Side-chain changes in a nanobody against a Sphingobacterium glutaredoxin domain

The target is a glutaredoxin domain-containing protein from Sphingobacterium.

Target sequence: MARIIKFEKNDCAPCAQVSAYLDSKGIAYETINPFDEPELAVKFKVRTVPTVIVLENDEIKNRIIGFNPVELDQIAL

Starting nanobody, numbered sequentially along the chain: QVQLQESGGGLVQPGGSLRLSCAASGFTSSDSIMNWVRQAPEKGLEWVSAIRDSDGKTYYKDSVKGRFTVSRDNAKNTLYLQMNSLKPEDAAQYYCAKFEWGNDEGGEYRGQGTQVTVSS

Predicted complex (target, then binder):
């Protein structure tokens, strides 16, 4: 089962757009603030928010940068 | 445009100390976090330490806790890494890296690095 992580911060309009989109599709996800978890941001090579990381078997299978509904749709498949 | 320049590396004996500096210029936001990362030959990039700009909270990789101290001089716009009790496994090219939200194109904000060599 895929593990979905959304990197976000406060006061981030595109982060809110990603959250609203994922919520509307019923996709469960974890949130990480790279300003609270800098080691995780470096581990996943996240330099901007929003970034959605899709993990399968602890491997990065997809990386979606910004609000990108076309790429976000791939998560549901 | 953010510019970062690392300095202070060198050759030390095991148990020695070095203080790395990172001069930062071209800020676009006060809402950022500054990281120290390192890379040894033929190894991936390893996160070492961070300091959060908003409140100065510090973070350390477990293997460097108690030996390394990250700090910041806001008047000089400079990030420091005090490295004590250096071990051979600490030898690497050290970089500072700045993370800022809102950059959709993602540029890499780090400098050329500074070399730390630990030899017997």
């Amino acid at each position: 089962m895929a593990r979905i992580i959304k990197f976000e911060k406060n006061d981030c309009a595109p982060c809110a757009q990603v959250s609203a989109y994922l919520d509307s599709k019923g996709i469960a996800y974890e949130t990480i603030n790279p300003f609270d978890e800098p080691e995780l941001a470096v581990k996943f090579k996240v330099r901007t928010v929003p970034t959605v990381i899709v993990l399968e078997n602890d491997e990065i299978k997809n990386r979606i940068i910004g609000f990108n509904p076309v790429e976000l749709d791939q998560i549901a498949l | 445009q953010v510019q970062l320049q690392e300095s202070g590396g060198g050759l030390v004996q095991p148990g020695g100390s070095l203080r790395l500096s990172c001069a930062a210029s071209g800020f676009t936001s006060s809402d950022s976090i500054m990281n120290w990362v390192r890379q040894a030959p033929e190894k991936g990039l390893e996160w070492v330490s961070a300091i959060r700009d908003s409140d100065g909270k510090t973070y350390y990789k477990d293997s460097v806790k108690g030996r390394f101290t990250v700090s910041r001089d806001n008047a000089k716009n400079t990030l420091y890494l005090q490295m004590n009790s250096l071990k051979p496994e600490d030898a690497a090219q050290y970089y500072c890296a700045k993370f800022e939200w809102g950059n959709d194109e993602g540029g890499e904000y780090r400098g050329q690095g500074t070399q730390v060599t630990v030899s017997s």

All structures and effects on binding described here are computed, and none is measured.

Round 1. What happens with Asn35Trp + Ala50Lys? In the starting nanobody, Asn35 of CDR1 only grazes the target's Pro38 and Val42, while Ala50 of CDR2 rests against that same proline. Result: The pair is expected to reduce affinity and is dropped. No reliable bound arrangement emerges. Large side chains may crowd the helical surface around target Pro38, though either mutation could be responsible.

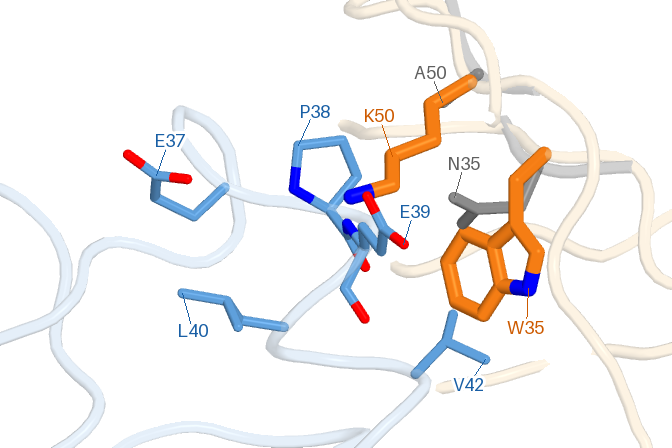
Asn35Trp + Ala50Lys near target Pro38, Glu39 and Val42, with old side chains in gray, new ones in orange and target residues in blue. Here and below, any dashes link polar atoms that lie close in one sampled model; the text follows the consensus of the predictions, so the two can differ.

Round 2. How does Arg52Tyr fare in CDR2? The binder's Arg52 lies against target Phe35, hydrogen-bonds to its backbone and forms a salt bridge with target Asp36. Result: By the model, this variant is less likely to bind than the start, so Arg52 stays. Its placement is uncertain, but tyrosine has no positive charge to offer the aspartate, which plausibly explains the loss.

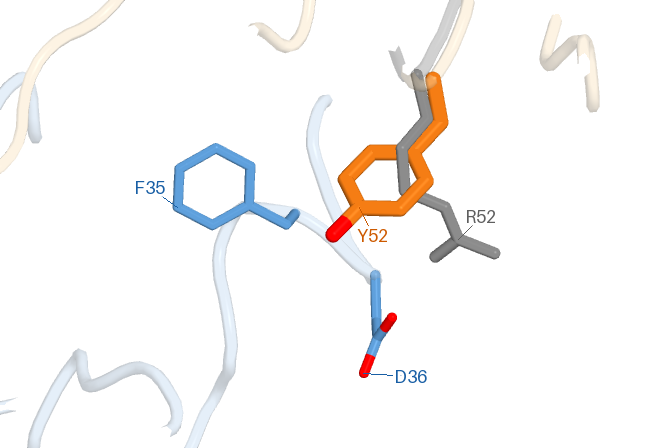
Arg52Tyr beside target Phe35 and Asp36.

Round 3. In CDR3, Trp101 sits against the target's Phe35 and Val49, and the backbone of Asn103 hydrogen-bonds to target Thr48. What does Trp101Lys + Asn103Leu do? Result: Reduced affinity is expected, and neither mutation is kept. The model cannot settle on a complex. Putting a charge where a broad ring meets nonpolar residues is a likely cost, although the leucine's share cannot be separated.

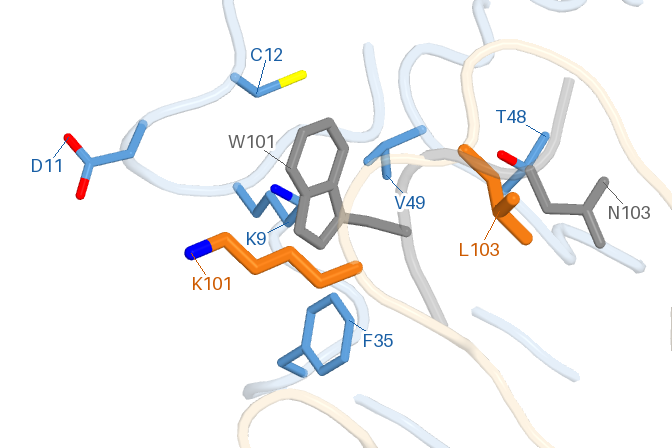
Trp101Lys + Asn103Leu with target Lys9, Phe35, Thr48 and Val49.

Round 4. Ile33 of CDR1 leans on the target's Pro38. What follows when Ile33Tyr puts an aromatic ring there? Result: The nanobody is less likely to bind, by the model, and Ile33 is retained. There is no dependable structure to inspect, but a compact, branched side chain may fit against the proline more easily than a long ring with a polar tip.

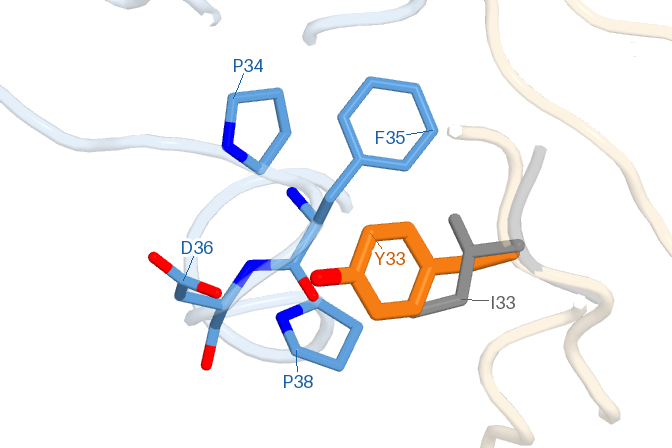
Ile33Tyr near target Pro34, Phe35, Asp36 and Pro38.

Round 5. What is the effect of Glu108Leu, given that this CDR3 glutamate forms a salt bridge with the target's Arg47? Result: The mutation is expected to reduce affinity, leaving the start as the best design so far. The variant has no well-defined position on the target. Leucine cannot pair with arginine's charge, so the missing salt bridge is the probable reason.

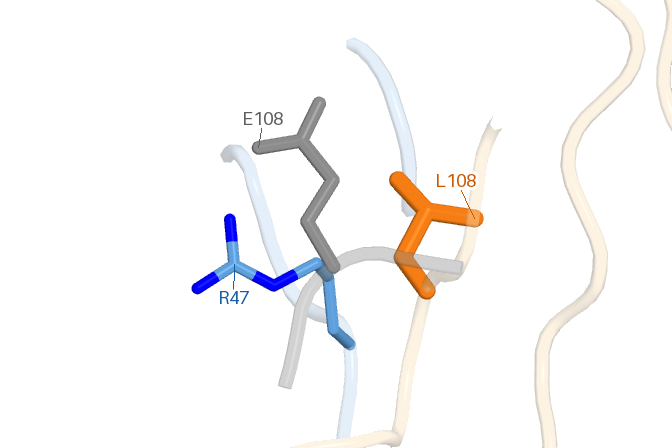
Glu108Leu beside target Arg47.

Round 6. In CDR3, Asp104 only brushes the target's Thr48 and Ile65, and Gly106 scarcely reaches target Arg47. What comes of Asp104Tyr + Gly106Ile? Result: The pair is expected to enhance affinity greatly and gives the new best design so far. Tyr104 nestles against target Cys12, Pro14 and Val49, and Ile106 against target Pro34, Phe35 and Arg47. Backbone-to-backbone hydrogen bonds join Tyr104 to target Val49 and Ile106 to target Arg47. The nanobody shifts, and its Asp31 loses a salt bridge with target Lys9. The added nonpolar contact and backbone pairing seem to outweigh that loss, but neither mutation can be credited alone.

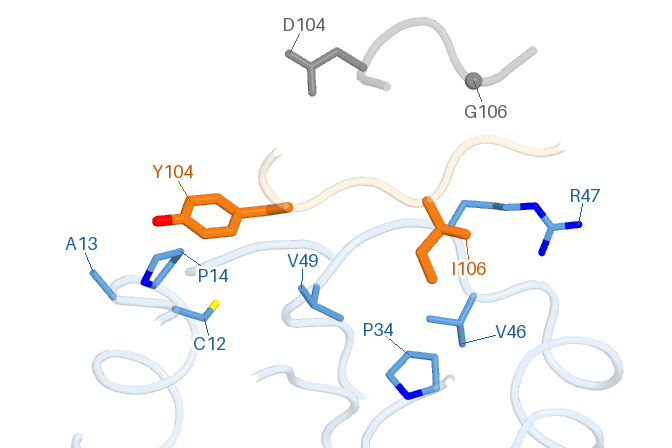
Asp104Tyr + Gly106Ile among target Cys12, Pro14, Pro34, Arg47 and Val49.

Round 7. How does this design respond to Arg52Pro + Tyr59Leu in CDR2? Both original residues now hydrogen-bond to the backbone of target Phe35. Arg52 also lies against that residue and pairs with target Asp36, while Tyr59 covers target Asp36 and Pro38. Result: The variant is far less likely to bind, by the model, and is set aside. No convincing complex is found. Neither new side chain can donate a hydrogen bond, and proline may also distort the loop.

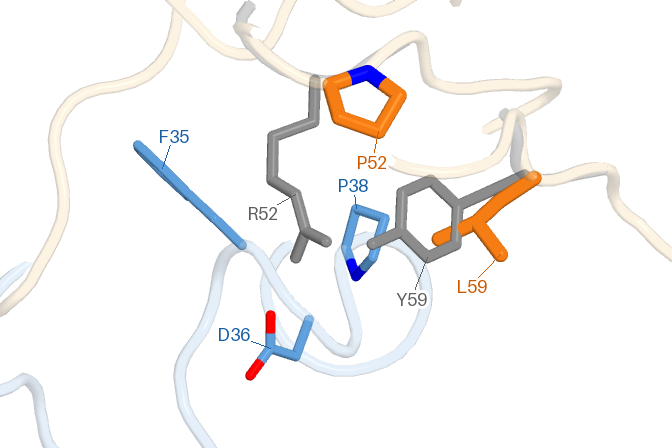
Arg52Pro + Tyr59Leu near target Phe35, Asp36 and Pro38.

Round 8. The binder's Trp101 now spans target Lys9, Pro34, Phe35 and Val49. What happens when Trp101Phe exchanges one aromatic side chain for another? Result: A large reduction in affinity is expected, so tryptophan stays. The variant cannot be placed reliably. Aromatic character alone appears insufficient, perhaps because only the larger indole can reach across this patch.

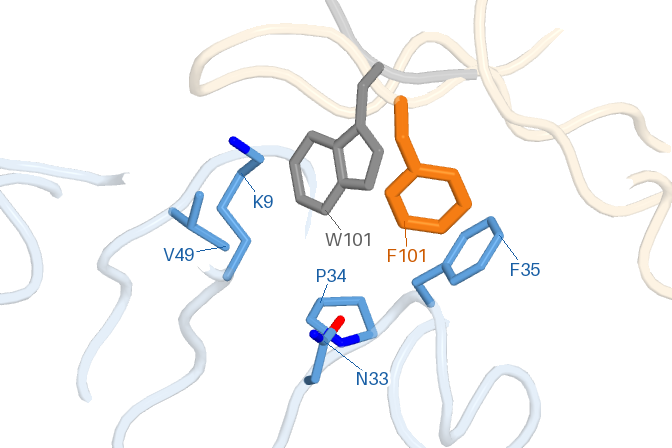
Trp101Phe with target Lys9, Pro34, Phe35 and Val49.

Round 9. What about Phe99Val, at a CDR3 position whose ring presses on the target's Phe35 and Val42? Result: By the model, binding becomes much less likely, and Phe99 is kept. The bound geometry is unresolved. Valine is also hydrophobic, but it is probably too short to fill the space between these target side chains.

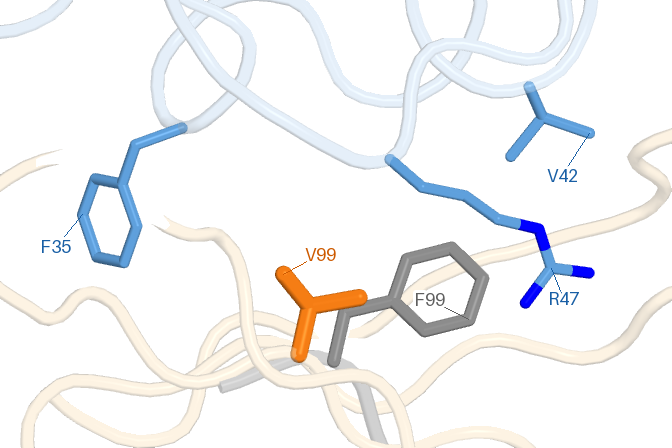
Phe99Val near target Phe35, Val42 and Arg47.

Round 10. Since the shift in round 6, Asn103 of CDR3 makes only glancing contact with target Lys9. What does removing its side chain with Asn103Gly do? Result: This mutation is expected to enhance affinity and joins the best design so far. The backbone of Gly103 hydrogen-bonds to target Lys9. Glycine's small size and conformational freedom may let the loop bring its main chain within reach of the lysine.

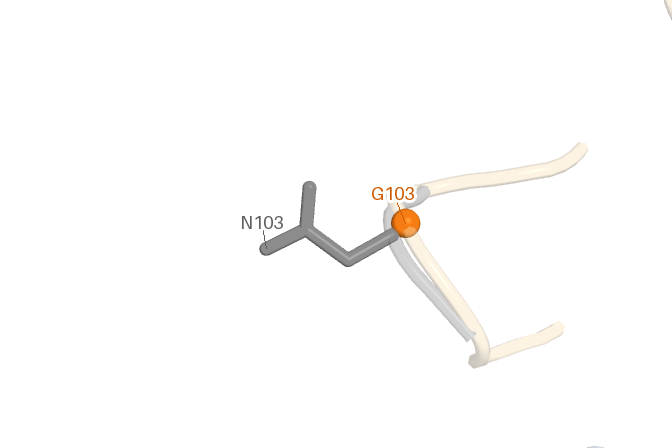
Asn103Gly, with no target residue close enough to be drawn.

Round 11. The binder's Phe99 contacts target Phe35 and Val42, while its Tyr104 lies on target Cys12, Pro14 and Val49 and pairs with the valine's backbone. Where does Phe99Arg + Tyr104Asp lead? Result: The pair is expected to reduce affinity sharply and is discarded. No trustworthy arrangement is predicted. Both mutations bring charge to largely nonpolar surfaces, which is probably costly, though their separate effects are unknown.

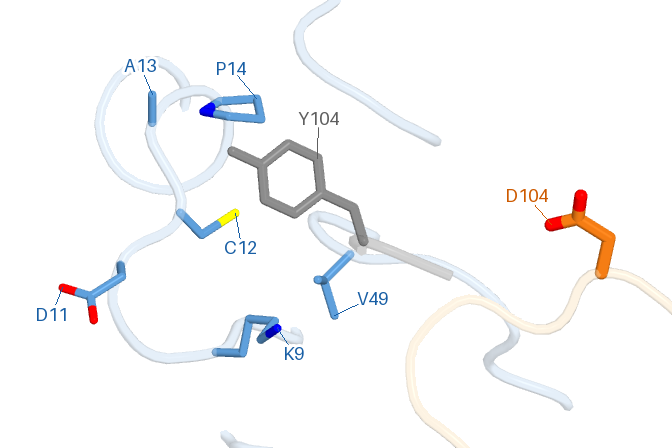
Tyr104Asp near target Cys12, Pro14 and Val49.

Round 12. What happens when Ser32Arg places a long, charged side chain in CDR1, where serine just skims the target's Phe35? Result: The design is much less likely to bind, by the model, so Ser32 remains. Arg32 makes similarly faint contact with the phenylalanine, and the hydrogen bond from binder Gly103 to target Lys9 disappears. This suggests an indirect disturbance of CDR3, with no local gain to offset it.

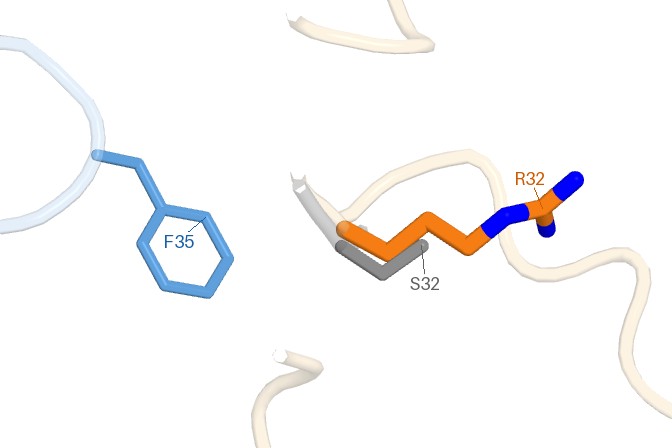
Ser32Arg beside target Phe35.

Round 13. Asp31 of CDR1 and Glu100 of CDR3 each touch target Phe35 only lightly. How does Asp31Glu + Glu100Asp fare, changing their lengths while preserving their charges? Result: Affinity is expected to be greatly reduced, and the pair is not carried forward. Both new residues remain marginal to the phenylalanine, while binder Gly103 again loses its bond to target Lys9. Loop shape may be affected, but the contacts do not fully explain so large an effect.

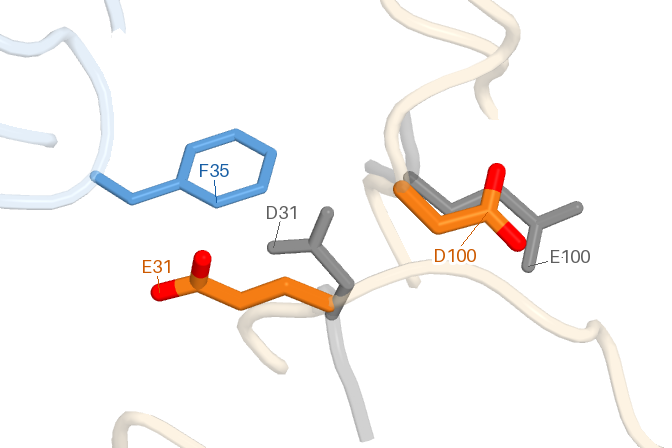
Asp31Glu + Glu100Asp around target Phe35.

Round 14. What does Glu105His change in CDR3, where the glutamate has only slight contact with the target's Arg47 and Thr48? Result: By the model, the variant is about as likely to bind as the best design so far, which keeps Glu105. His105 forms a hydrogen bond to the backbone of target Arg47. That bond may do little more than replace one with water.

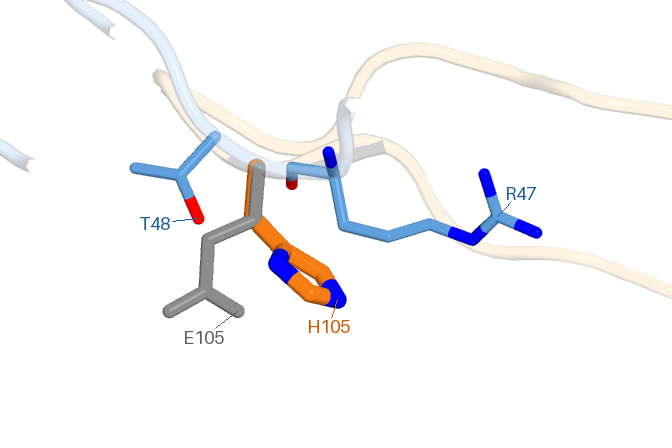
Glu105His beside target Arg47 and Thr48.

Round 15. What is the outcome of Ser32Thr + Tyr104Pro? The binder's Ser32 grazes target Phe35, and its Tyr104 covers target Cys12, Pro14 and Val49, with a backbone hydrogen bond to the valine. Result: A steep reduction in affinity is expected, and both mutations are dropped. The model finds no clear way to seat the nanobody. Proline lacks both the aromatic ring and a backbone NH, making it a plausible cause, but the threonine may contribute too.

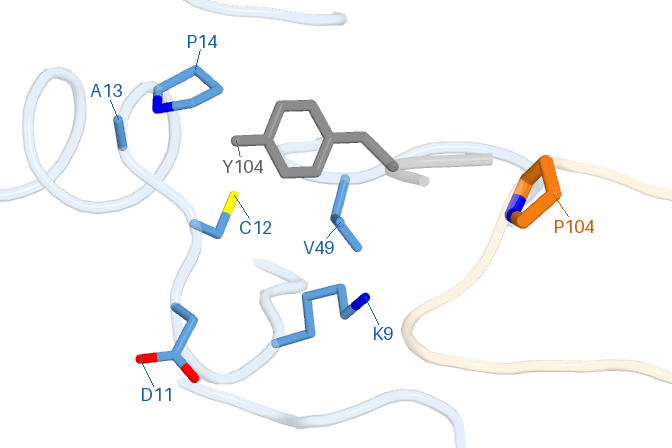
Tyr104Pro near target Cys12, Pro14 and Val49.

Round 16. Gly107 of CDR3 has no consistent contact with the target. What follows from Gly107His? Result: The nanobody is more likely to bind, by the model, and becomes the best design so far. His107 has no lasting target contact either, so the contacts do not explain the gain. Replacing a flexible glycine might steady the loop, but that is conjecture.

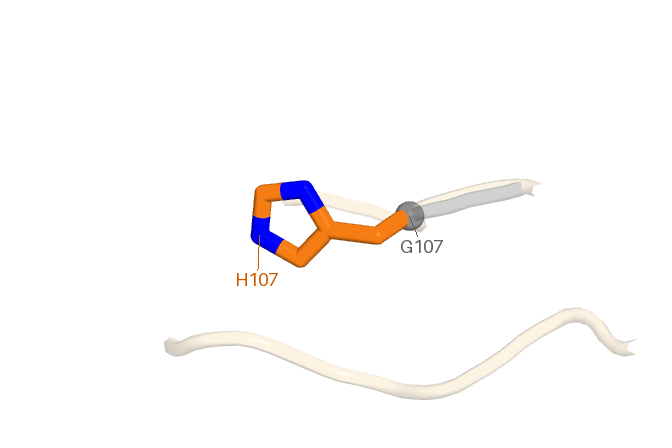
Gly107His, with no target residue near enough to be shown.

Round 17. How does Ala50Phe + Tyr104Leu turn out? The binder's Ala50 rests on target Pro38, and its Tyr104 still meets target Cys12, Pro14 and Val49, including the valine's backbone. Result: The pair is expected to reduce affinity greatly and is not kept. The complex is too uncertain for new contacts to be assigned. Phenylalanine may crowd target Pro38, and leucine may cover less surface than tyrosine, but neither effect is isolated.

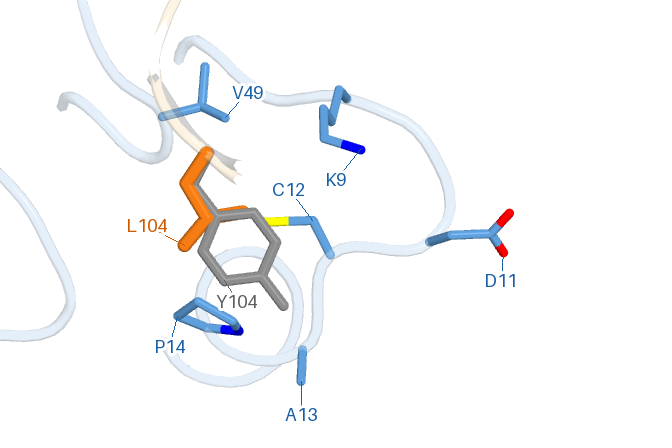
Tyr104Leu near target Cys12, Pro14 and Val49.

The best design overall carries Asn103Gly + Asp104Tyr + Gly106Ile + Gly107His. By the model, it is far more likely to bind than the start, and its interface is predicted with confidence.

Final sequence: QVQLQESGGGLVQPGGSLRLSCAASGFTSSDSIMNWVRQAPEKGLEWVSAIRDSDGKTYYKDSVKGRFTVSRDNAKNTLYLQMNSLKPEDAAQYYCAKFEWGGYEIHEYRGQGTQVTVSS

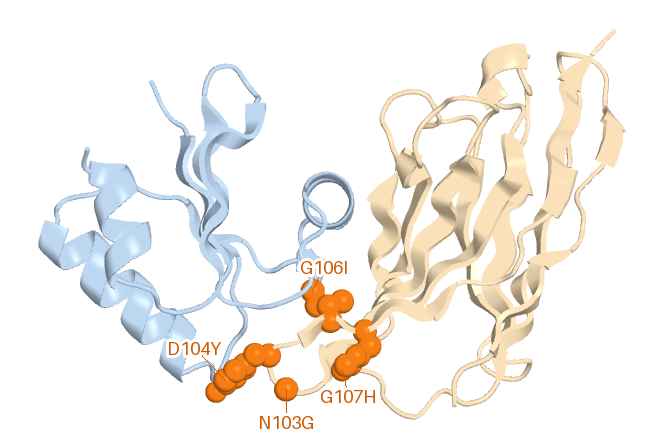
The whole final complex, with the target in pale blue, the binder in pale orange and the side chains that differ from the start as orange spheres.

What, then, does this target want from a binder? The predictions favor a CDR3 that combines large hydrophobic side chains with backbone hydrogen bonds. The binder's Phe99, Trp101 and Ile106 gather around target Phe35, and its Tyr104 covers target Cys12, Pro14 and Val49. The main chain at binder positions 103, 104 and 106 bonds to target Lys9, Val49 and Arg47, respectively. Glycine is favored at 103, as is histidine at 107, although the latter has no steady contact.

Around target Pro38, the favored design presents Ile33, a small Ala50, and the rings of Tyr59 and framework Trp47. It also matches charges, pairing binder Arg52 with target Asp36, binder Glu108 with target Arg47, and framework Lys61 with target Glu39. Neither framework position is tested by mutation here.

The predictions disfavor shrinking the binder's rings at 99 and 101, removing its charges at 52 and 108, and placing arginine at 32 or tyrosine at 33. Paired mutations also argue, less directly, against bulk at binder positions 35 and 50, against charge at 99 and 101, and against replacing Tyr104. Even lightly engaged binder residues deserve care, since exchanging the acids at 31 and 100 is expected to reduce affinity greatly.